A lone tryptophan sits on a strand of the target, a DUF3455 domain-containing protein from Pseudomonadota, in a neighbourhood of alanines, valines, phenylalanines and arginines. The candidate partner is a 63-residue minibinder. All structures and binding effects here are computed estimates, and none has been checked by experiment.

Target sequence: MVSARLAVLGIPMALAAGAVPAHGSGVMALQGRGVQIYVCQGSPEAHAWKLVGPEATLTDAAGRPAGRHYAGPAWQASDGSTVIGAVVASARPDGAIPWLVLRATSHAGNGMFAGVTFVTRSQTAGGLPPSGGCDAAHAGMRARSPYSATYSFFGTP

Starting binder sequence: MKFDDFDEEEKKYLKRLLREMLKRLPPGKFKFYIKDDDGEIKEYPFNKKMLKKFMKFFRKLLF

The starting design has no reliable modelled position on the target, and it serves as the first running best.

## Variant 1: position 31

Changing binder lysine 31 to arginine, in the first strand, gives a poorer predicted binder. Both side chains are long and positive, and neither design settles on the target, so no contacts explain the difference. The starting design remains the running best.

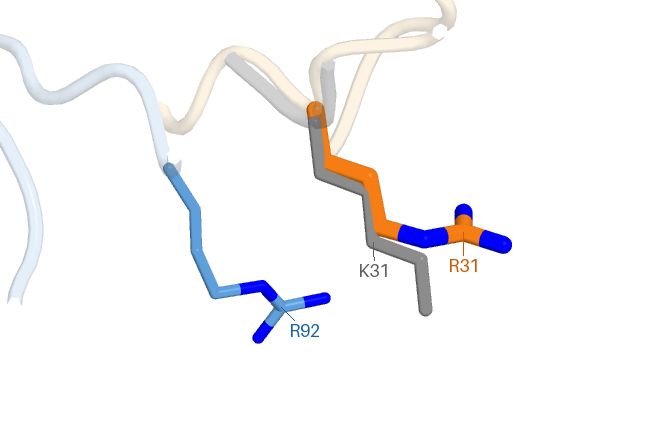
Lysine 31 to arginine near target Arg92, with the old side chain in gray, the new one in orange and target residues in blue. In every panel, a dashed line is a polar contact in that particular model; the description keeps to bonds found in a majority of the models.

## Variant 2: positions 6, 21 and 24

Phenylalanine 6 to tyrosine, methionine 21 to phenylalanine and arginine 24 to lysine are together predicted to boost binding greatly. The binder now takes up a definite position. Its loop residue Tyr6 rests against target Arg103 and Phe118. On its first helix, Phe21 meets target Ala91, Trp99, Leu100, Val101 and Thr120, while Lys24 grazes Trp99.

A more strongly hydrophobic side chain at 21 plausibly suits that largely nonpolar patch, but no mutation is tested alone. All three carry forward in the new running best.

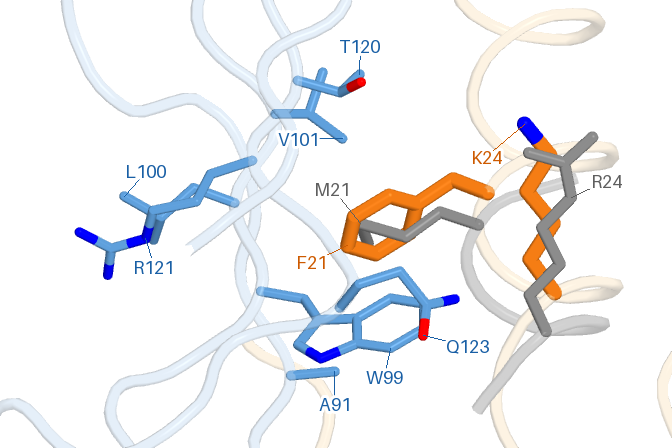
Methionine 21 to phenylalanine and arginine 24 to lysine, with target residues including Ala91, Trp99, Leu100 and Val101.

## Variant 3: position 26

Proline 26 to aspartate scores far below the running best and is dropped. Binder Pro26 lies against target Trp99 from the loop after the first helix, whereas the aspartate version has no dependable placement. A charge probably fits poorly beside the indole ring, and the loop may also miss proline's rigidity.

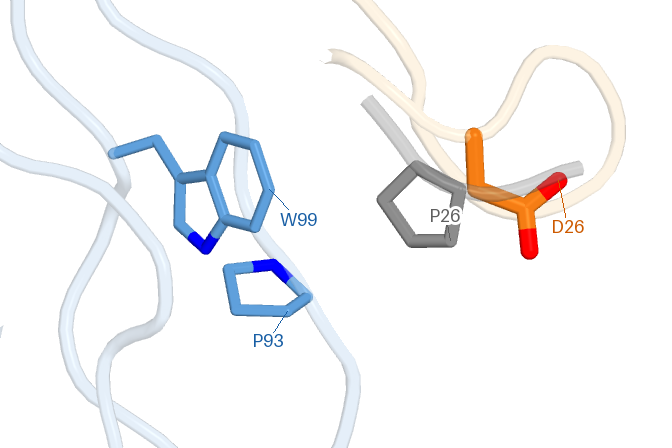
Proline 26 to aspartate beside target Pro93 and Trp99.

## Variant 4: position 32

Phenylalanine 32 to aspartate is predicted to be very harmful. Phe32, on the binder's first strand, covers target Ala89, and the variant no longer docks convincingly. Aspartate is a poor strand former and offers little to an alanine methyl group, either of which could account for the loss. Phe32 stays.

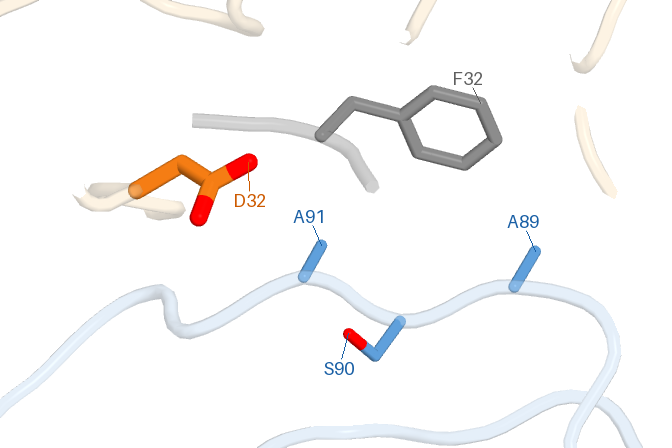
Phenylalanine 32 to aspartate, overlaid on the earlier design's pose, with target Ala89, Ser90 and Ala91.

## Variant 5: position 9

Glutamate 9 to lysine is predicted to be harmless, with no real gain either. Glu9, on the binder's first helix, only brushes target Pro157, and Lys9 has no lasting target contact. Tolerance of a charge reversal suggests a peripheral position. The running best keeps Glu9.

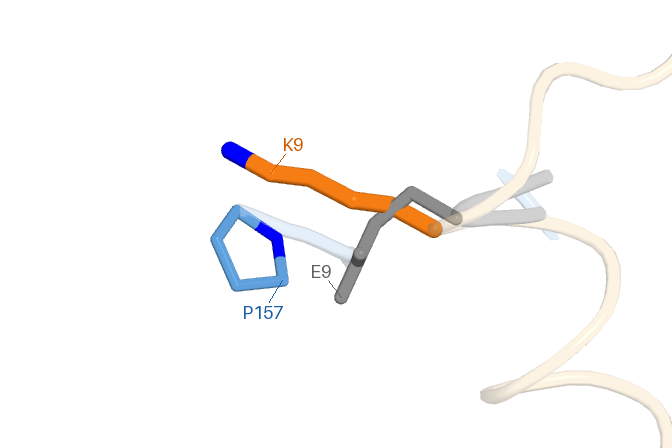
Glutamate 9 to lysine near target Pro157.

## Variant 6: positions 6, 13 and 26

With tyrosine 6 to leucine, tyrosine 13 to arginine and proline 26 to leucine, the modelled interface deteriorates sharply. In the running best, Tyr6 contacts target Arg103 and Phe118, helical Tyr13 contacts target Phe118, Phe154 and Thr156, and Pro26 contacts target Trp99. The variant finds no clear place to sit and is discarded. A charge facing the phenylalanines may be costly, but either loop mutation could also be responsible.

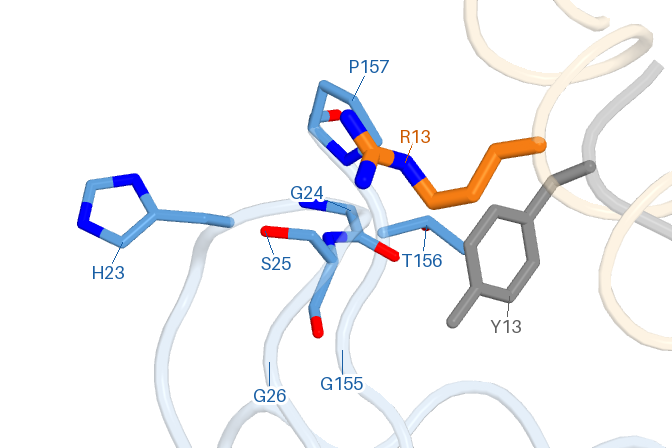
Tyrosine 13 to arginine, overlaid on the earlier design's pose, with target His23 to Gly26 and Gly155 to Pro157.

## Variant 7: position 16

Arginine 16 to isoleucine is predicted to be helpful and joins the running best. Neither side chain at this helix position keeps in touch with the target, so the effect appears indirect. Elsewhere, the backbone of binder Asp5 gains a hydrogen bond to target Arg103, binder Leu17 reaches Val101, and binder Lys24 settles against Trp99. Binder Tyr13 and Ile34 lose their packing against target Phe154 and Val88, respectively. The helix may be seated a little differently.

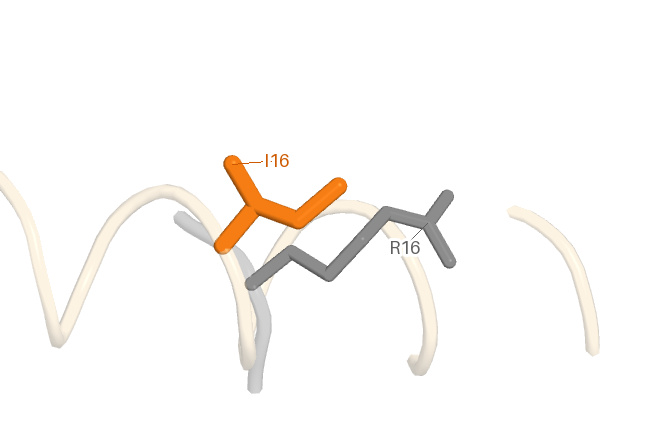
Arginine 16 to isoleucine, with no target residue near enough to draw.

## Variant 8: positions 10 and 21

Pairing glutamate 10 to glutamine with phenylalanine 21 to leucine yields a far poorer predicted binder. Glu10, on the binder's first helix, forms a salt bridge with target Arg103 and leans on Phe118; neutral Gln10 loses the bridge and only skims the ring. Binder Phe21 spans target Ala91, Trp99, Leu100 and Val101, while Leu21 retains just Trp99.

Binder Met1 picks up target Arg103, but binder Leu17 leaves Val101, and binder Leu25 and Pro26 leave Pro93. The lost charge pair is a plausible cause, though this variant cannot separate the mutations. The running best is unchanged.

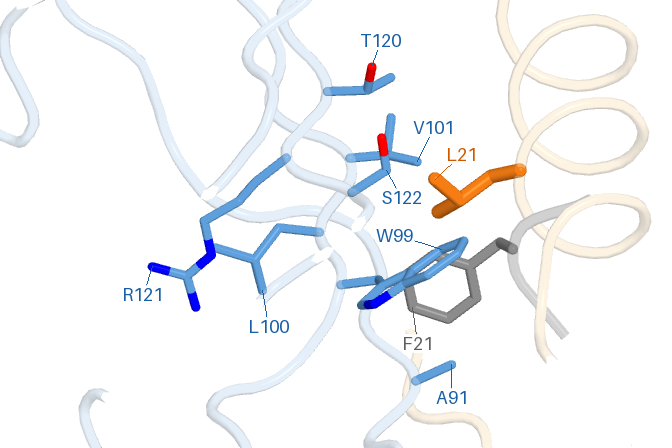
Phenylalanine 21 to leucine among target residues including Ala91, Trp99, Leu100 and Val101.

## Variant 9: position 13

On changing tyrosine 13 to methionine, the modelled interface improves. Binder Tyr13 touches target Phe118 and hydrogen bonds to the backbone of Gly24. Met13 gives up that bond but lies against both Phe118 and Phe154. A flexible, sulfur-containing side chain can adapt to aromatic rings, which seems to be worth more here than the polar contact. Met13 carries forward.

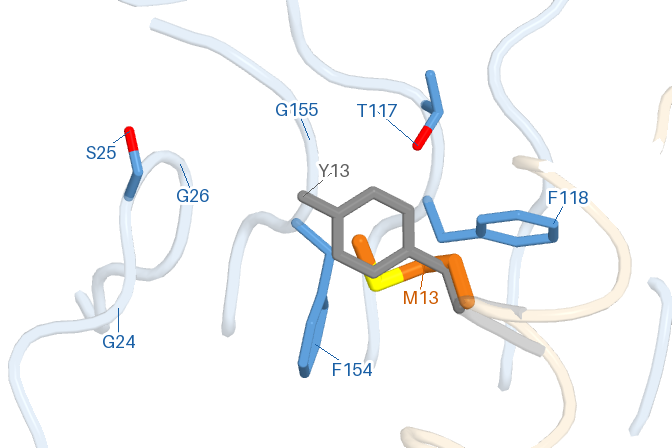
Tyrosine 13 to methionine with target residues including Gly24, Phe118 and Phe154.

## Variant 10: positions 24, 25 and 32

Lysine 24 to tyrosine, leucine 25 to lysine and phenylalanine 32 to asparagine are jointly predicted to diminish binding severely. Beforehand, binder Lys24 rests on target Trp99, loop residue Leu25 nestles among target Ala91, Pro93 and Trp99, and Phe32 covers target Ala89. Afterwards, no trustworthy arrangement emerges. Polar groups at 25 and 32 probably mismatch these nonpolar partners, although each mutation's share is unknown. None is kept.

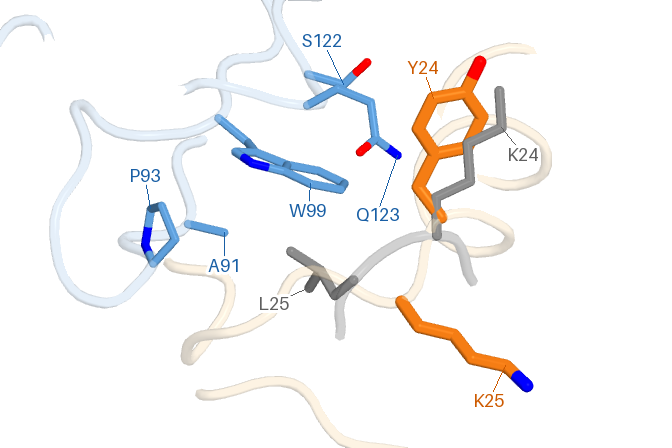
Lysine 24 to tyrosine and leucine 25 to lysine near target Ala91, Pro93, Trp99, Ser122 and Gln123.

## Variant 11: positions 14, 21 and 26

The combination of leucine 14 to methionine, phenylalanine 21 to isoleucine and proline 26 to leucine scores far below the running best and is set aside. Binder Leu14 ordinarily meets target Phe118, Phe21 fills the patch around target Trp99, and Pro26 touches target Pro93. The variant cannot be placed with any certainty. All the replacements are nonpolar, so shape or backbone preference is the likelier problem; isoleucine, for example, branches close to the helix backbone.

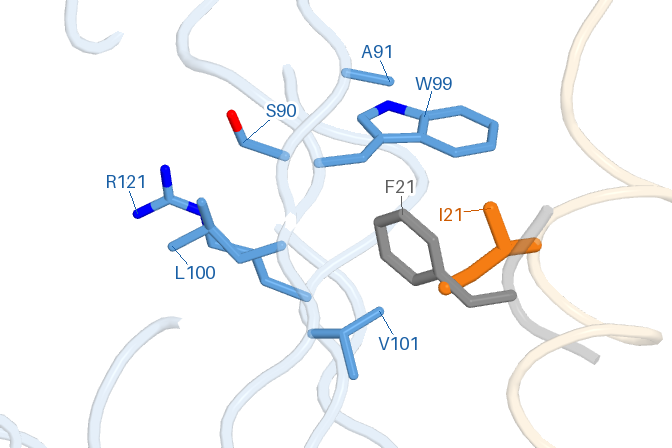
Phenylalanine 21 to isoleucine with target Ser90, Ala91, Trp99, Leu100, Val101 and Arg121.

## Variant 12: positions 14 and 18

Leucine 14 to isoleucine with leucine 18 to alanine is predicted to be strongly harmful. On the binder's first helix, Leu14 presses against target Phe118, and Leu18 lightly touches target Ala89 and Val101. With both replaced, the binder loses its defined position. Altered branching at 14 may spoil the fit, or the small alanine may leave a gap in the binder's own core. Both leucines stay.

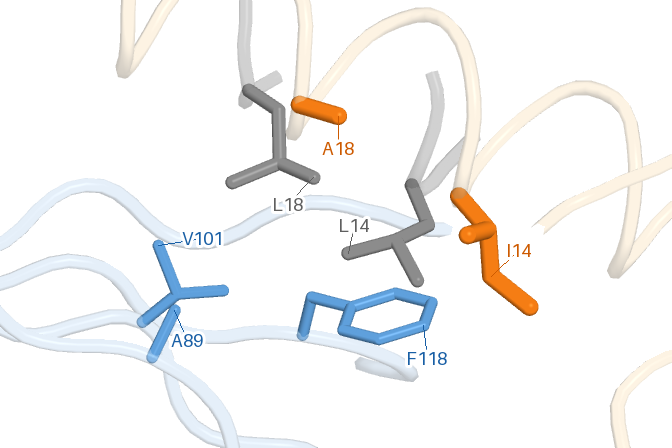
Leucine 14 to isoleucine and leucine 18 to alanine, overlaid on the earlier design's pose, with target Ala89, Val101 and Phe118.

## Variant 13: position 25

Leucine 25 to isoleucine alone makes a far poorer predicted binder. Binder Leu25 fits against target Ala91, Pro93 and Trp99, whereas Ile25 scarcely reaches Ala91. The losses spread: binder Pro26 parts from target Pro93, Phe32 from target Ala89, and Lys35 loses its backbone hydrogen bond with target Val88. Since the two side chains are isomers, the position of the branch appears to matter. Leu25 is retained.

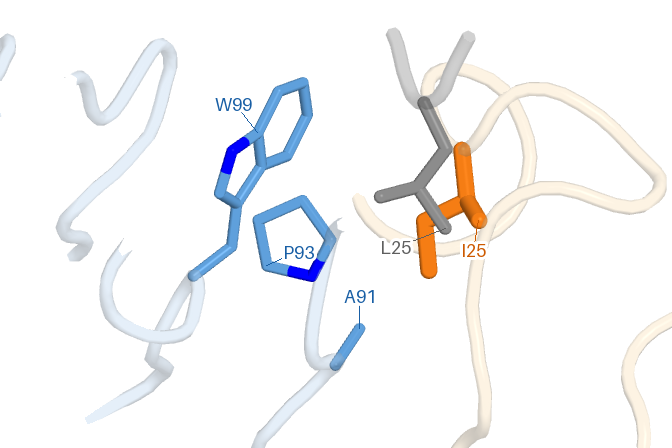
Leucine 25 to isoleucine beside target Ala91, Pro93 and Trp99.

## Variant 14: positions 20 and 21

Glutamate 20 to aspartate with phenylalanine 21 to leucine scores above the running best, and both carry forward. Neither acid at helix position 20 has a persistent target contact. Binder Leu21 keeps target Trp99 and Leu100 while giving up the contacts Phe21 makes with Ser90, Ala91 and Val101. Meanwhile, binder Leu14 gains target Val88, and binder Leu17 gains Thr120.

A smaller residue at 21 may let the helix lie closer elsewhere, though Asp20 could contribute. Leu21 also appears in variant 8, which points toward Gln10 as the liability there, with the caveat that the backgrounds differ at 13 and 20.

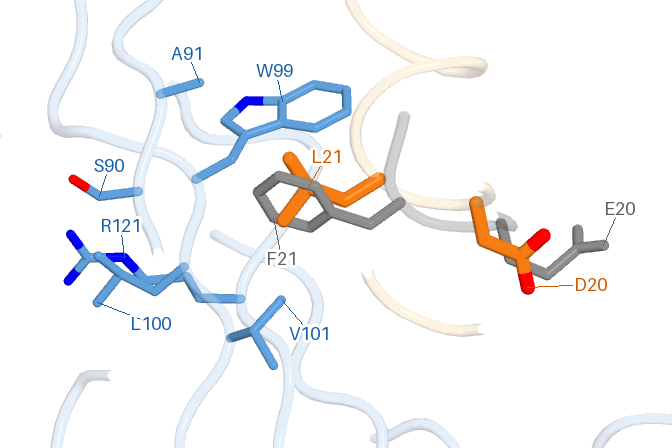
Phenylalanine 21 to leucine and glutamate 20 to aspartate, with target residues including Ala91, Trp99, Leu100 and Val101.

## Variant 15: positions 28 and 44

After glycine 28 to alanine and tyrosine 44 to proline, the modelled interface deteriorates greatly, and neither is kept. Binder Gly28, in a loop, has no regular target partner, and Ala28 just brushes target Arg92. Position 44, in the binder's second strand, lacks a stable contact either way. Binder Phe30 gains target Ala91, but Leu14 loses target Val88, Leu21 loses target Leu100, and the backbone bond from Lys35 to target Val88 disappears. Proline could disrupt the strand, or alanine could strain the loop.

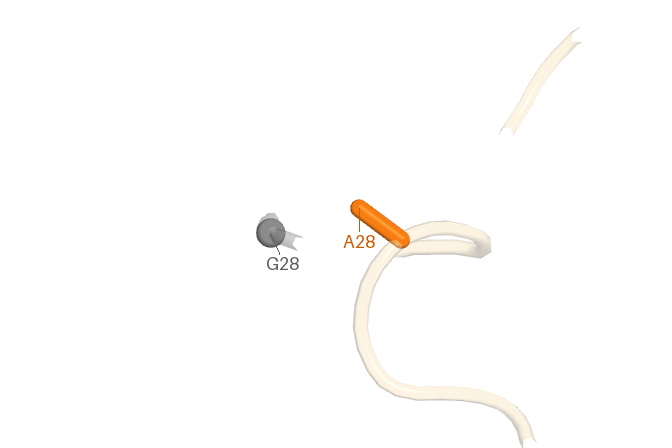
Glycine 28 to alanine, with the old binder overlaid on the new pose and no target residue near enough to draw.

## Variant 16: positions 25, 32 and 34

Leucine 25 to asparagine, phenylalanine 32 to valine and isoleucine 34 to phenylalanine are predicted to diminish binding substantially. Binder Asn25 keeps target Ala91 but loses Trp99. On the binder's first strand, Val32 only grazes target Val88 and Ala89, in place of Phe32's packing against Ala89, and Phe34 lacks even the light touch of Ile34 on that pair.

The binder shifts: its Leu21 trades target Leu100 for Ala89, Ser90 and Ala91, and its Phe30 leaves Arg92 and Pro93. Reduced nonpolar bulk at 25 and 32 may be responsible. The running best stands.

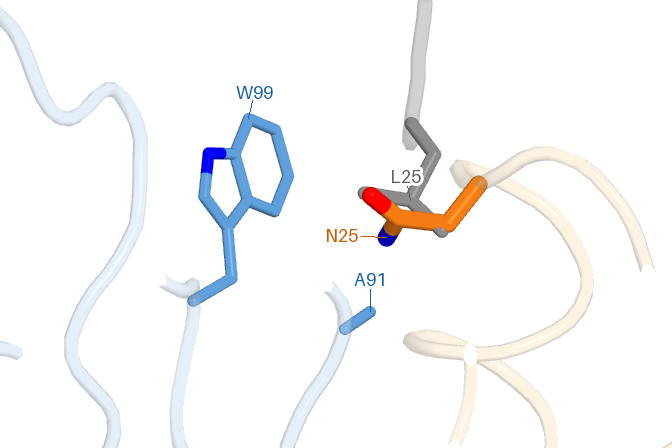
Leucine 25 to asparagine beside target Ala91 and Trp99.

## Variant 17: position 28

Glycine 28 to alanine, now on its own, is predicted to be very harmful and is rejected. Binder Gly28 makes no sustained target contact, yet the alanine version has no reliable docked position. Contacts do not explain this; the loop may need backbone angles that glycine reaches most easily. Ala28 could therefore suffice to explain variant 15, leaving the effect of Pro44 unknown.

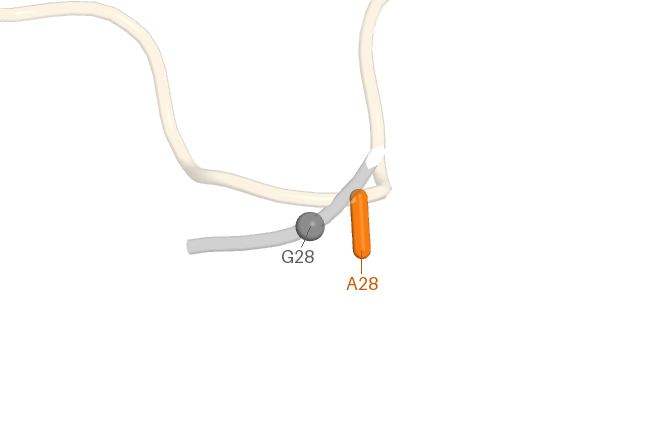
Glycine 28 to alanine, overlaid on the earlier design's pose, with no target residue near enough to draw.

## The resulting design

The overall best is variant 14, a far better predicted binder than the start, with a confidently modelled interface. It differs from the start by phenylalanine 6 to tyrosine, tyrosine 13 to methionine, arginine 16 to isoleucine, glutamate 20 to aspartate, methionine 21 to leucine and arginine 24 to lysine.

Final binder sequence: MKFDDYDEEEKKMLKILLRDLLKKLPPGKFKFYIKDDDGEIKEYPFNKKMLKKFMKFFRKLLF

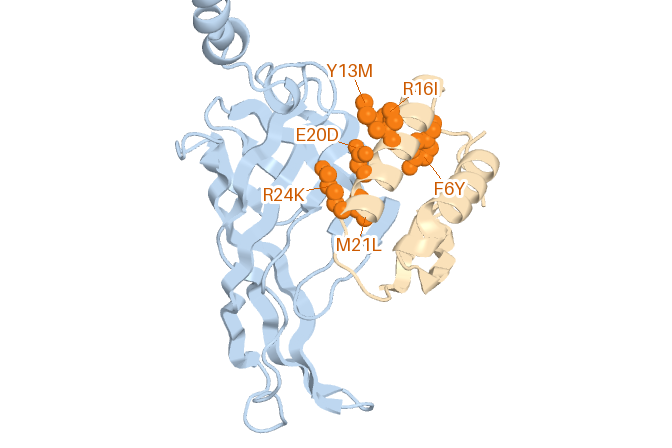
The whole final complex, with the target in pale blue, the binder in pale orange and side chains that differ from the start as orange spheres.

## What the target wants

The predictions favor a nonpolar helix face laid across the target's strands. Binder Met13, Leu14 and Leu17 gather around target Phe118 and between them reach Val88, Val101, Thr120 and Phe154, with methionine preferred to tyrosine at 13. Nearby, target Arg103 engages binder Tyr6, the Asp5 backbone and Glu10, whose negative charge seems worth keeping. Off the interface, isoleucine is favored over arginine at 16.

Around target Trp99 and Pro93, the models favor binder leucine or phenylalanine at 21, depending on context, along with Lys24, Leu25, Pro26 and Phe30. The binder's first strand adds Phe32 over target Ala89, while its Tyr33 and Lys35 pair backbone to backbone with target Ser90 and Val88.

The clearest things to avoid are aspartate at binder position 26 or 32, isoleucine at 25 and alanine at 28. Predicted binding appears to depend on well-fitted nonpolar side chains and on preserving the loop that joins the helix to the strand.